Student: The target is holo-ACP synthase from Neisseriaceae, and the binder is a nanobody, each numbered sequentially along the chain shown. Every structure and every binding outcome we discuss is computed; none has been measured.
Target sequence: MIYGIGTDLVRIDRIAKMCKSYGGNAVAKKILSRVEALEWPSATNPVTFLAKRFAAKEAFAKAVHTGLRSPVTLRHIGIGHNALGRPEFILEKPLAQWIEEKNIGSIHLSLSDEDNHIIAFVVAEYAK
Starting nanobody: QVQLQESGGGLVQAGGSLRLSCAASGITISRYTMAWYRQTPGKQRERIAIIANDDFTEYVDSVKGRFTISRDDAKNTMYLQMNSLIPEDTAVYYCNLVAKRRNISIVFWGRGTQVTVSS

In silico complex, binder last:
């Protein structure tokens, strides 16, 4: 049973402008979780790396009905990849506890990008 | 609640050895991927060794051959054996556990233990 759905559309050049204005590392510090920060230095396309994660986290926040409000924060929502290279969420403890309290089970993520846009799509399911 | 507690840090001379422990409570470690991270002041936290639920291990080049990650399921404790220590190994060492629930990963961190290698 679906708990909620979230989508977000992000212009890549919006993230590029932020990186130009504040520096890429400063933008990464604002957007990324601790786990994602470990991957950041080796990102082949830094702006797209940040844009995809920002879009995914906004979509996550919409899917769980809160927007980016504690404990649903950019720092607590991480994105990693499974063995097949598919994106999956990696949550910090405060958010994971909140997710369990809300009776939320599986949370699915799909990303697509074309030209200057990233779209993120998140589906959150109820637990049993 | 899940808690991770590191121990075994301290001051050691270059060339020496230390064994770090990470005791887990509230979770059974044998089912999950665990790792050791380290951090020097002003730098990002770095993953240096990982042990998967199937006991696959992997190390960064800077510690490969000198450090060994292992776990003792009976004691619910992960270890890092650190040999041939050099001053560059000076850092706070953190225990990390990644639990998987359905299709979500949940990350847990210990408080860290200081390792100081004197020349």
């Amino acid at each position: 049973m679906i708990y909620g759905i979230g989508t977000d559309l992000v212009r890549i050049d919006r993230i590029a402008k932020m990186c130009k204005s504040y520096g890429g590392n400063a933008v990464a510090k604002k957007i990324l979780s601790r786990v994602e920060a470990l991957e950041w230095p080796s990102a082949t396309n830094p702006v797209t790396f940040l844009a995809k994660r920002f879009a995914a986290k906004e979509a996550f926040a919409k899917a769980v009905h809160t927007g980016l409000r504690s404990p649903v924060t950019l720092r607590h929502i991480g994105i990693g990849h499974n063995a097949l290279g598919r994106p999956e969420f990696i949550l910090e403890k405060p958010l994971a506890q909140w997710i369990e309290e809300k009776n939320i089970g599986s949370i699915h993520l799909s990303l697509s990008d074309e030209d200057n846009h990233i779209i993120a799509f998140v589906v959150a399911e109820y637990a049993k | 609640q899940v808690q991770l507690q590191e121990s075994g840090g301290g001051l050691v001379q270059a060339g020496g050895s230390l064994r770090l422990s990470c005791a887990a409570s509230g979770i059974t470690i044998s089912r999950y991927t665990m790792a050791w991270y380290r951090q020097t002041p002003g730098k990002q936290r770095e993953r240096i060794a990982i042990i998967a639920n199937d006991d696959f291990t992997e190390y960064v080049d800077s510690v490969k051959g000198r450090f060994t990650i292992s776990r003792d399921d009976a004691k619910n404790t992960m270890y890092l054996q650190m040999n041939s220590l050099i001053p560059e190994d000076t850092a706070v060492y953190y225990c990390n556990l990644v639990a998987k629930r359905r299709n979500i990963s949940i990350v847990f961190w210990g408080r860290g233990t200081q390792v100081t290698v004197s020349s």
The first candidate puts three mutations into the nanobody's CDR3 loop: p.Arg102Tyr/p.Ser105Thr/p.Ile106Gln. For binding to the target, is that variant an upgrade or a downgrade?

Tutor: A downgrade, by prediction, so the start remains the current lead. There, the binder's Arg102 lies against the target's Gly105, Ser105 pairs backbone to backbone with the target's Phe89 and Leu91 while touching Ile90, and Ile106 rests on Ala96. The model doesn't settle on a reliable placement for the variant, so its new contacts can't be read. One plausible factor is polarity: glutamine swaps an apolar contact with alanine for a polar side chain. The three mutations can't be separated here.

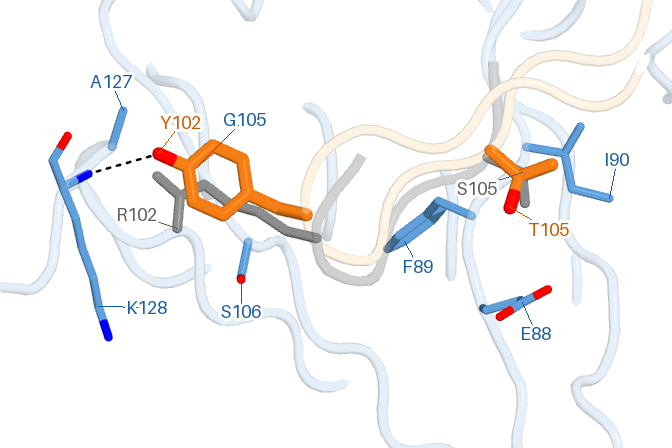
Close-up of p.Arg102Tyr and p.Ser105Thr, old side chains gray and new ones orange, with the target's Glu88, Phe89, Ile90, Gly105, Ser106, Ala127 and Lys128 in blue. Each close-up shows one of several predicted models, with close polar atoms joined by dashes; the text follows the consensus of the predictions, so the two can differ.

Student: Next, still in CDR3 and still on the starting design: p.Ile104Pro/p.Val107Gln/p.Phe108Ile. If the current lead acquires all three, which direction does binding move?

Tutor: Downward, most likely, and by a large margin; the lead is unchanged. In the lead, Ile104 touches the target's Leu91 and Ile107. Val107 meets Val35, Ile90 and Glu92 and shares a backbone pairing with Leu91, while Phe108 covers Lys93. The variant's own placement is uncertain. Proline is rigid and has no backbone N-H to offer, which may disturb a loop that relies on backbone pairing, but the blame can't be divided among the three.

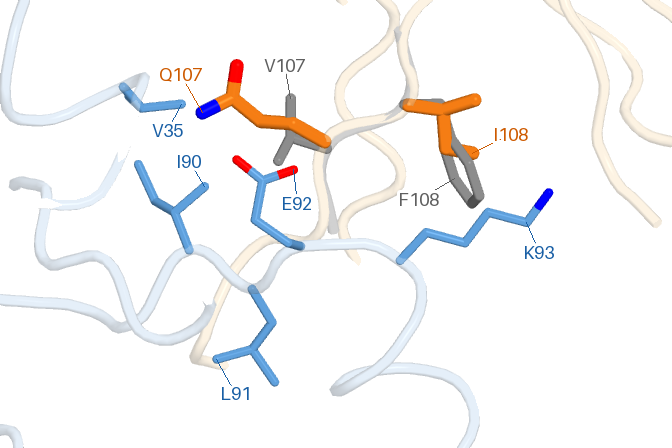
Close-up of p.Val107Gln and p.Phe108Ile, the variant laid onto the earlier design's pose, with the target's Val35, Ile90, Leu91, Glu92 and Lys93.

Student: Now a single, gentle-looking mutation: p.Ile104Val. Tighter or looser binding?

Tutor: Looser, and the predicted drop is large, so the start stays in the lead. Ile104 sits mid-loop against the target's Leu91 and Ile107. Valine is just as apolar but one carbon smaller, so it probably fills that apolar patch less well. That is only an inference, since the model gives no trustworthy pose for the variant.

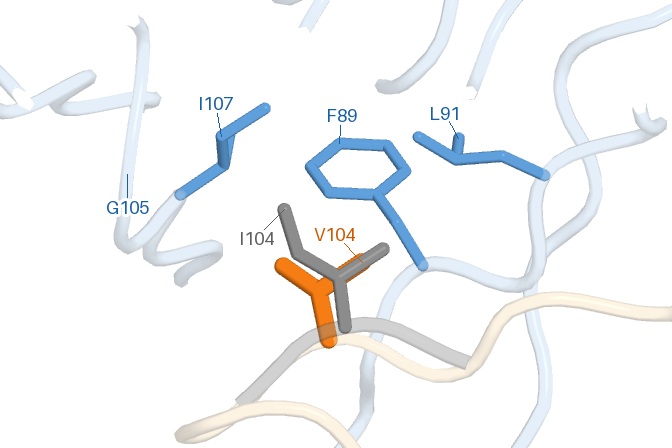
Close-up of p.Ile104Val with the target's Phe89, Leu91, Gly105 and Ile107.

Student: Another single mutation on the same lead: p.Ile106Pro. Claim: this variant and the current lead bind the target about equally. True or false?

Tutor: False; the variant is predicted to bind much worse, and the lead is kept. Ile106 contacts the target's Ala96 from the far side of the loop. Proline is also apolar, so lost greasiness is an unlikely cause; its rigidity, right beside residues that pair through their backbones, is a likelier one. Again, the variant's pose is too uncertain to show what replaces the old contact.

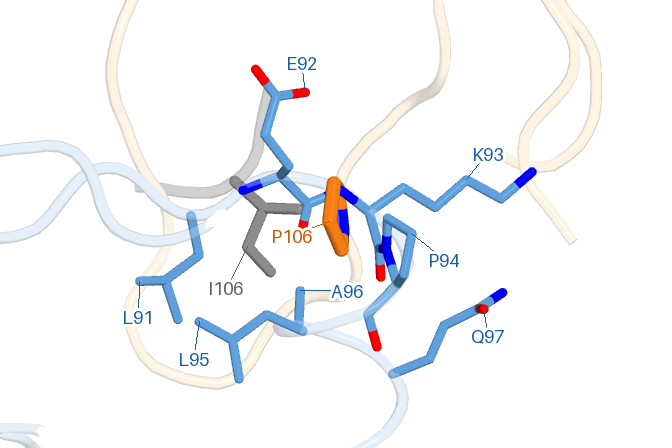
Close-up of p.Ile106Pro, the variant laid onto the earlier design's pose, with the target's Leu91, Glu92, Lys93, Pro94, Leu95, Ala96 and Gln97.

Student: The next candidate brings in two rings at once: p.Arg102His/p.Ile104Tyr. Upgrade or downgrade?

Tutor: An upgrade, according to the predictions, and both mutations carry forward into a new current lead. Arg102 touched only the target's Gly105; His102 reaches Ser106 as well. Ile104 touched Leu91 and Ile107; Tyr104 keeps both and adds Phe89. The larger, aromatic Tyr104 probably covers more of the apolar surface, though the pair was tried together and neither mutation can claim the gain alone.

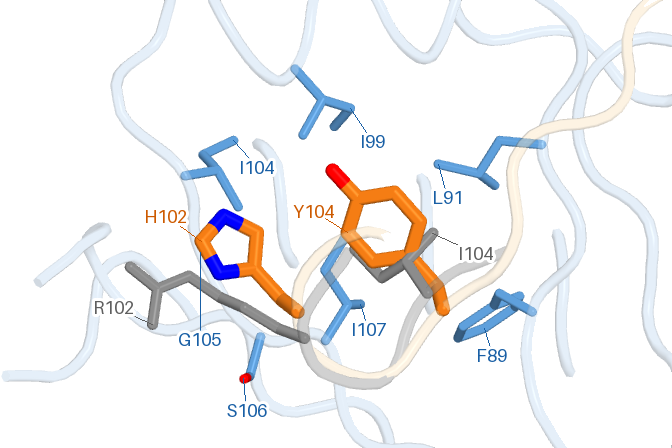
Close-up of p.Arg102His and p.Ile104Tyr with the target's Phe89, Leu91, Ile99, Ile104, Gly105, Ser106 and Ile107.

Student: Starting from that lead, p.His102Ile/p.Phe108Glu changes two CDR3 positions. Which direction would binding move?

Tutor: Sharply downward, most likely, so His102 and Phe108 stay. In the lead, His102 touches the target's Gly105 and Ser106, and Phe108 lies over Lys93. A glutamate near that lysine sounds attractive on charge alone, yet the prediction goes the other way. The variant has no dependable pose, so the contacts don't explain why, or which mutation matters more.

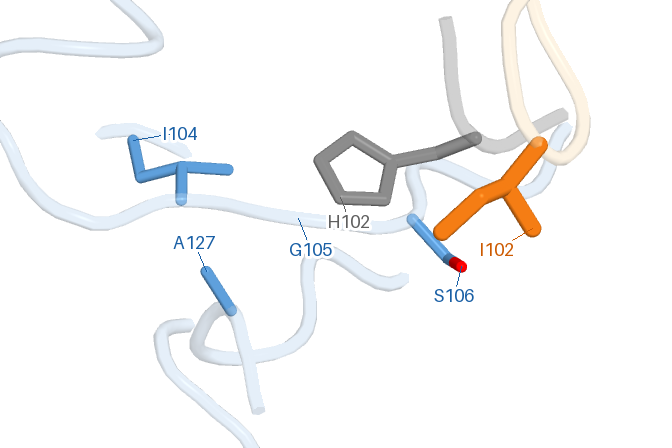
Close-up of p.His102Ile with the target's Ile104, Gly105, Ser106 and Ala127.

Student: Now three apolar-for-apolar swaps in CDR3: p.Val98Leu/p.Ile106Val/p.Val107Ala. Tighter or looser?

Tutor: Tighter, and the predicted gain is large; all three join the current lead. Val98 had no steady contact, whereas the longer Leu98 reaches the target's Ile90. Val106 still touches Ala96. Ala107 gives up its side-chain contacts with Val35, Ile90 and Glu92 but keeps the backbone pairing with Leu91. Elsewhere, the binder's framework Tyr37 moves from Leu38 to Val35 and hydrogen-bonds to that residue's backbone, Gln44 meets Lys29, and Val2 loses its backbone hydrogen bond to Lys93. Perhaps trimming position 107 lets the nanobody settle closer, but the set can't be untangled.

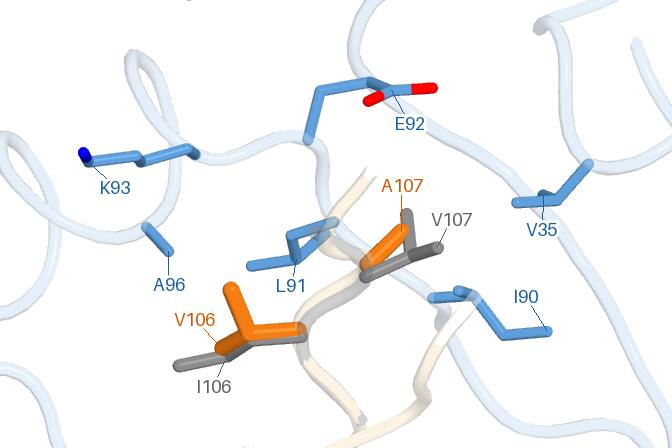
Close-up of p.Ile106Val and p.Val107Ala with the target's Val35, Ile90, Leu91, Glu92, Lys93 and Ala96.

Student: On this newer lead comes p.Tyr104Asn/p.Ser105Thr/p.Phe108Leu. Claim: it binds about as well as the current lead. True or false?

Tutor: False; it is predicted to bind worse, and the lead stands. Tyr104 spans the target's Phe89, Leu91 and Ile107. Asn104 touches only Leu91, though it gains hydrogen bonds to the backbones of Gly105 and Ile107. Thr105 keeps Ile90 but pairs only with Leu91, no longer with Phe89, and Leu108 loses Lys93. Neighbouring Asn103 also loses its contacts with Ser106 and Ile107. Small, polar asparagine is probably a poor substitute for an aromatic ring on this apolar patch, but the other two mutations may contribute.

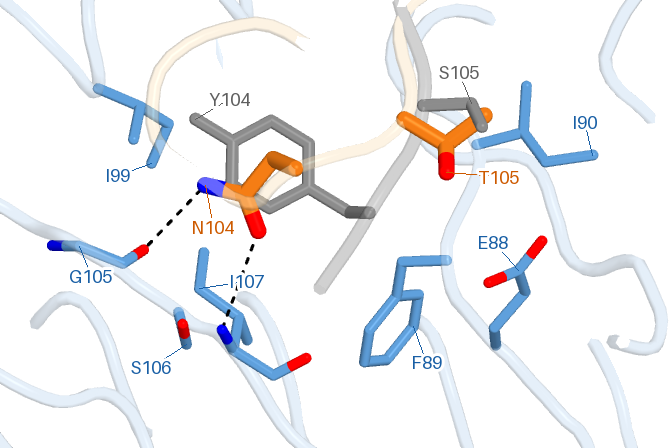
Close-up of p.Tyr104Asn and p.Ser105Thr with the target's Glu88, Phe89, Ile90, Ile99, Gly105, Ser106 and Ile107.

Student: A single mutation next: p.Arg101Ile, also in CDR3. For binding to the target, upgrade or downgrade?

Tutor: A downgrade, the model expects, so Arg101 is retained. It forms a salt bridge with the target's Glu100. Isoleucine carries no charge and finds no steady contact there. With only one residue changed, losing that charge pairing is the natural explanation.

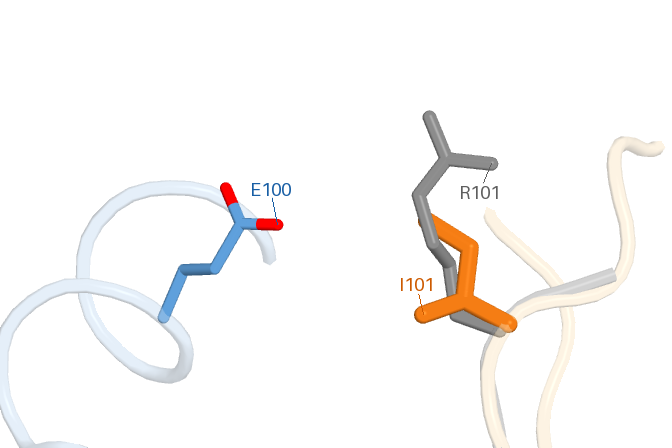
Close-up of p.Arg101Ile with the target's Glu100.

Student: Suppose the current lead acquires p.Leu98Lys/p.Arg101Phe/p.Tyr104Phe. Where does binding go?

Tutor: Far downward, most likely; nothing is carried forward. Lys98 still touches the target's Ile90, and Phe104 keeps all of Tyr104's contacts and adds Ile99. Phe101, however, loses the salt bridge with Glu100 and finds no steady partner. That missing charge pairing probably contributes, since another uncharged residue at 101 also ranks worse by itself. How much the other two mutations add is unknown.

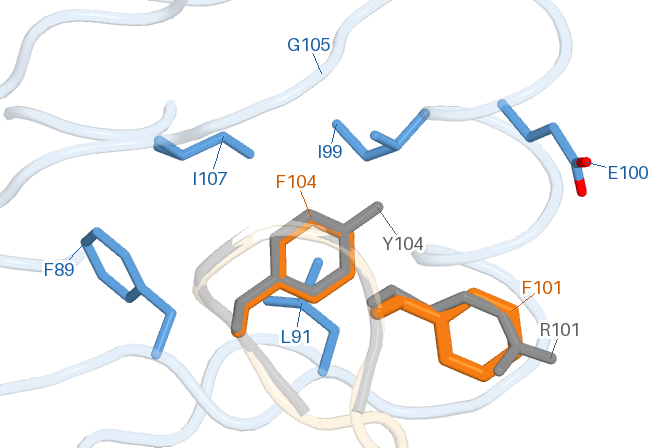
Close-up of p.Arg101Phe and p.Tyr104Phe with the target's Phe89, Leu91, Ile99, Glu100, Gly105 and Ile107.

Student: Back to position 102, alone this time: p.His102Phe. Tighter or looser binding?

Tutor: Tighter, by prediction, and Phe102 enters the current lead. His102 touched the target's Gly105 and Ser106; Phe102 holds both and also reaches Ala127. A larger, less polar ring likely suits this small-residue surface better, and here the gain belongs to one mutation.

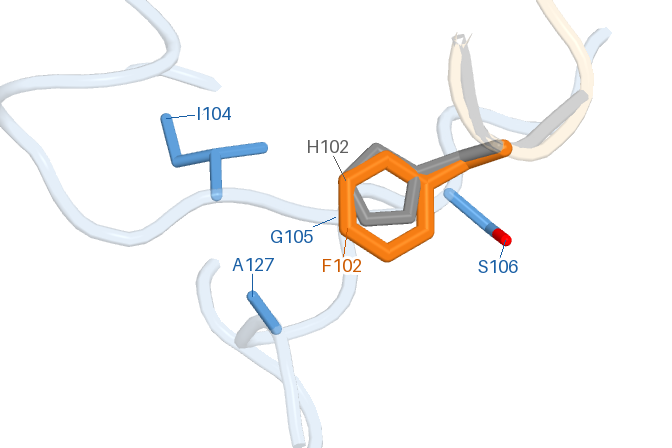
Close-up of p.His102Phe with the target's Ile104, Gly105, Ser106 and Ala127.

Student: Then p.Ser105Glu on that lead. Claim: the two bind about equally. True or false?

Tutor: False; the variant is predicted to bind far worse, so Ser105 stays. Serine's backbone pairs with the target's Phe89 and Leu91, and its side chain touches Ile90. Glu105 keeps none of this, and Tyr37 loses its hydrogen bond to Val35's backbone. A large, charged side chain is probably a poor fit where a small one sat against isoleucine.

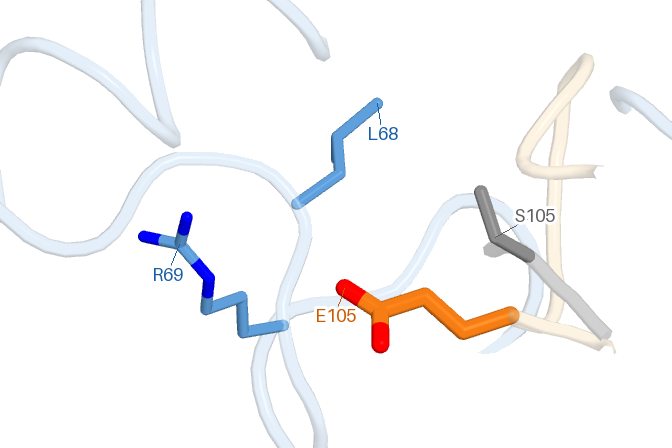
Close-up of p.Ser105Glu, the old binder laid onto the new pose, with the target's Leu68 and Arg69.

Student: One candidate reaches into CDR1 as well: p.Arg31Lys/p.Phe102Gly/p.Ser105Asn. Upgrade or downgrade?

Tutor: A downgrade, as modelled, and the lead is unchanged. Position 31 has no steady target contact before or after. Asn105 keeps serine's contacts and adds a hydrogen bond to the target's Glu88, and framework residues Gln44 and Arg45 gain contacts with Ala28 and Arg34. Gly102, though, loses Gly105, Ser106 and Ala127 altogether. The missing ring is the likeliest cost, though the combination doesn't prove it.

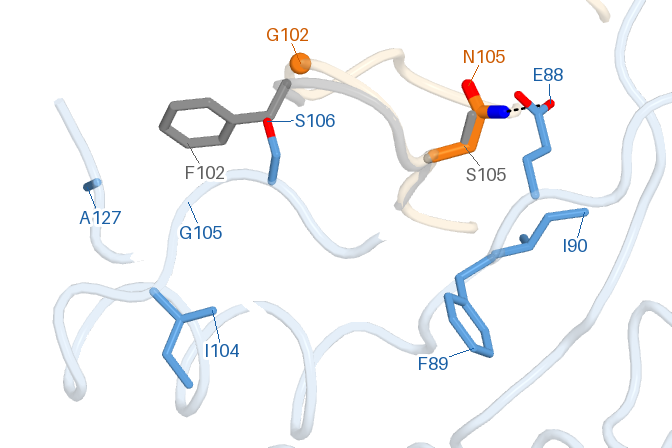
Close-up of p.Phe102Gly and p.Ser105Asn with the target's Glu88, Phe89, Ile90, Ile104, Gly105, Ser106 and Ala127.

Student: And p.Arg31Lys/p.Phe102Tyr, which keeps a ring at 102? Which direction would binding move?

Tutor: Downward, most likely, so Phe102 and Arg31 remain. Tyr102 touches the same three target residues, Gly105, Ser106 and Ala127; Lys31 still touches nothing steadily; and framework Arg47 even gains Leu38. The contacts don't account for the loss. Tyrosine's added polarity may matter, but Lys31 came along with it.

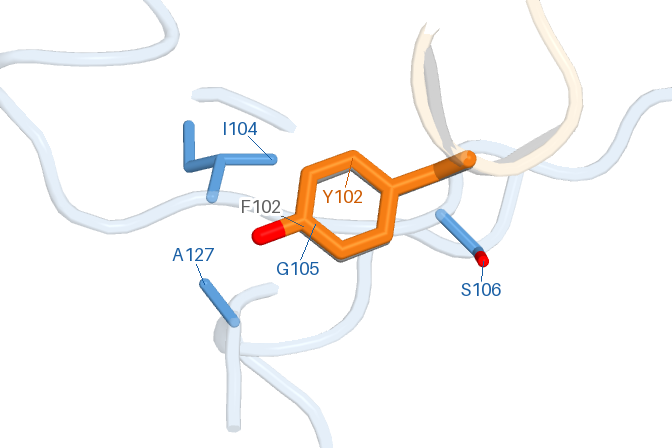
Close-up of p.Phe102Tyr with the target's Ile104, Gly105, Ser106 and Ala127.

Student: What about trimming the serine instead, with p.Ser105Gly? Tighter or looser?

Tutor: Looser, the model predicts, and serine is kept. Gly105 preserves the backbone pairing with the target's Phe89 and Leu91, but with no side chain it loses Ile90. Tyr37 also drops its hydrogen bond to Val35's backbone, and Asn103 loses Ile107. So backbone pairing alone doesn't seem to be enough; the small side chain probably helps too.

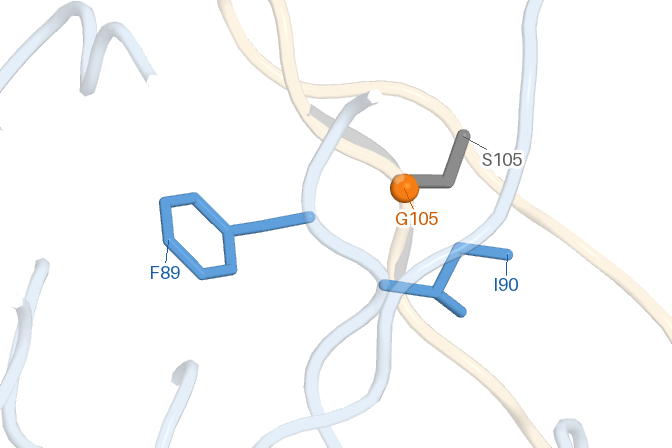
Close-up of p.Ser105Gly with the target's Phe89 and Ile90.

Student: Then p.Asn103Arg, in the middle of CDR3. Claim: it matches the current lead. True or false?

Tutor: False; it is predicted to bind far worse, and Asn103 stays. Asn103 touches the target's Ser106 and Ile107 and hydrogen-bonds to Ile107's backbone and to His108. Arg103 touches Ser106 and His108 but loses both hydrogen bonds, while neighbouring Phe102 loses all three of its contacts. Arginine's bulk probably pushes the loop out of place.

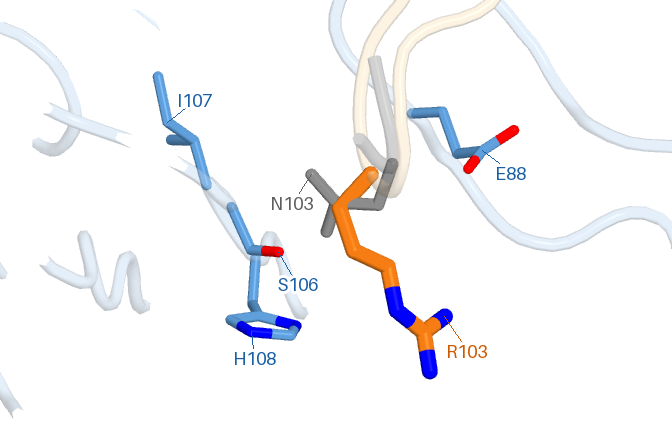
Close-up of p.Asn103Arg with the target's Glu88, Ser106, Ile107 and His108.

Student: That was the last candidate. Which design finishes best?

Tutor: The one that took on p.His102Phe. Relative to the start it carries p.Val98Leu/p.Arg102Phe/p.Ile104Tyr/p.Ile106Val/p.Val107Ala, and it is predicted to bind far better.
Final nanobody: QVQLQESGGGLVQAGGSLRLSCAASGITISRYTMAWYRQTPGKQRERIAIIANDDFTEYVDSVKGRFTISRDDAKNTMYLQMNSLIPEDTAVYYCNLLAKRFNYSVAFWGRGTQVTVSS

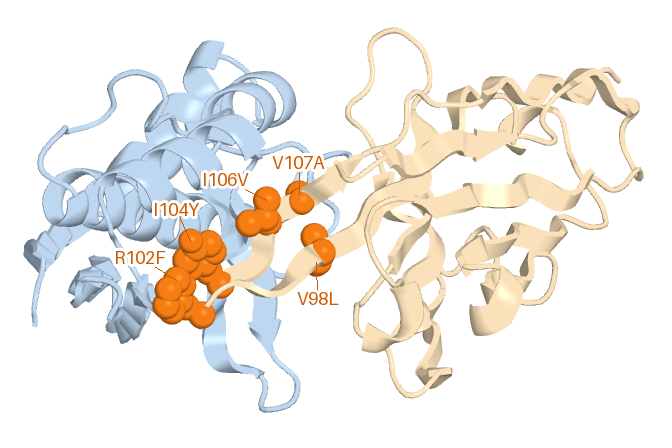
The whole final complex, target pale blue and nanobody pale orange, with the side chains that differ from the start as orange spheres.

Student: So what does this target want from a binder?

Tutor: The predictions favor a CDR3 that pairs with the target's strand around Phe89 and Leu91 and places a suitable side chain at each step. At 101, keep a positive charge for Glu100; both uncharged replacements rank worse, one of them alone. Lys100 makes a similar salt bridge with Glu88, but it was never varied. At 102, phenylalanine is favored over histidine beside Gly105, Ser106 and Ala127; glycine, isoleucine and tyrosine appear only in losing combinations. At 103, keep asparagine for its hydrogen bonds, and avoid arginine.

At 104, a broad aromatic looks best against Phe89, Leu91 and Ile107. Valine fails alone in the original setting, while proline, asparagine and phenylalanine fail only in company, so phenylalanine remains open. At 105, stay small but not bare: serine beats both glycine and glutamate in single swaps. Leucine at 98, valine at 106 and alanine at 107 are favored as a set, with their separate shares unknown; proline at 106 is best avoided. At 108, phenylalanine over Lys93 is the safer choice, though its replacements were never tested alone.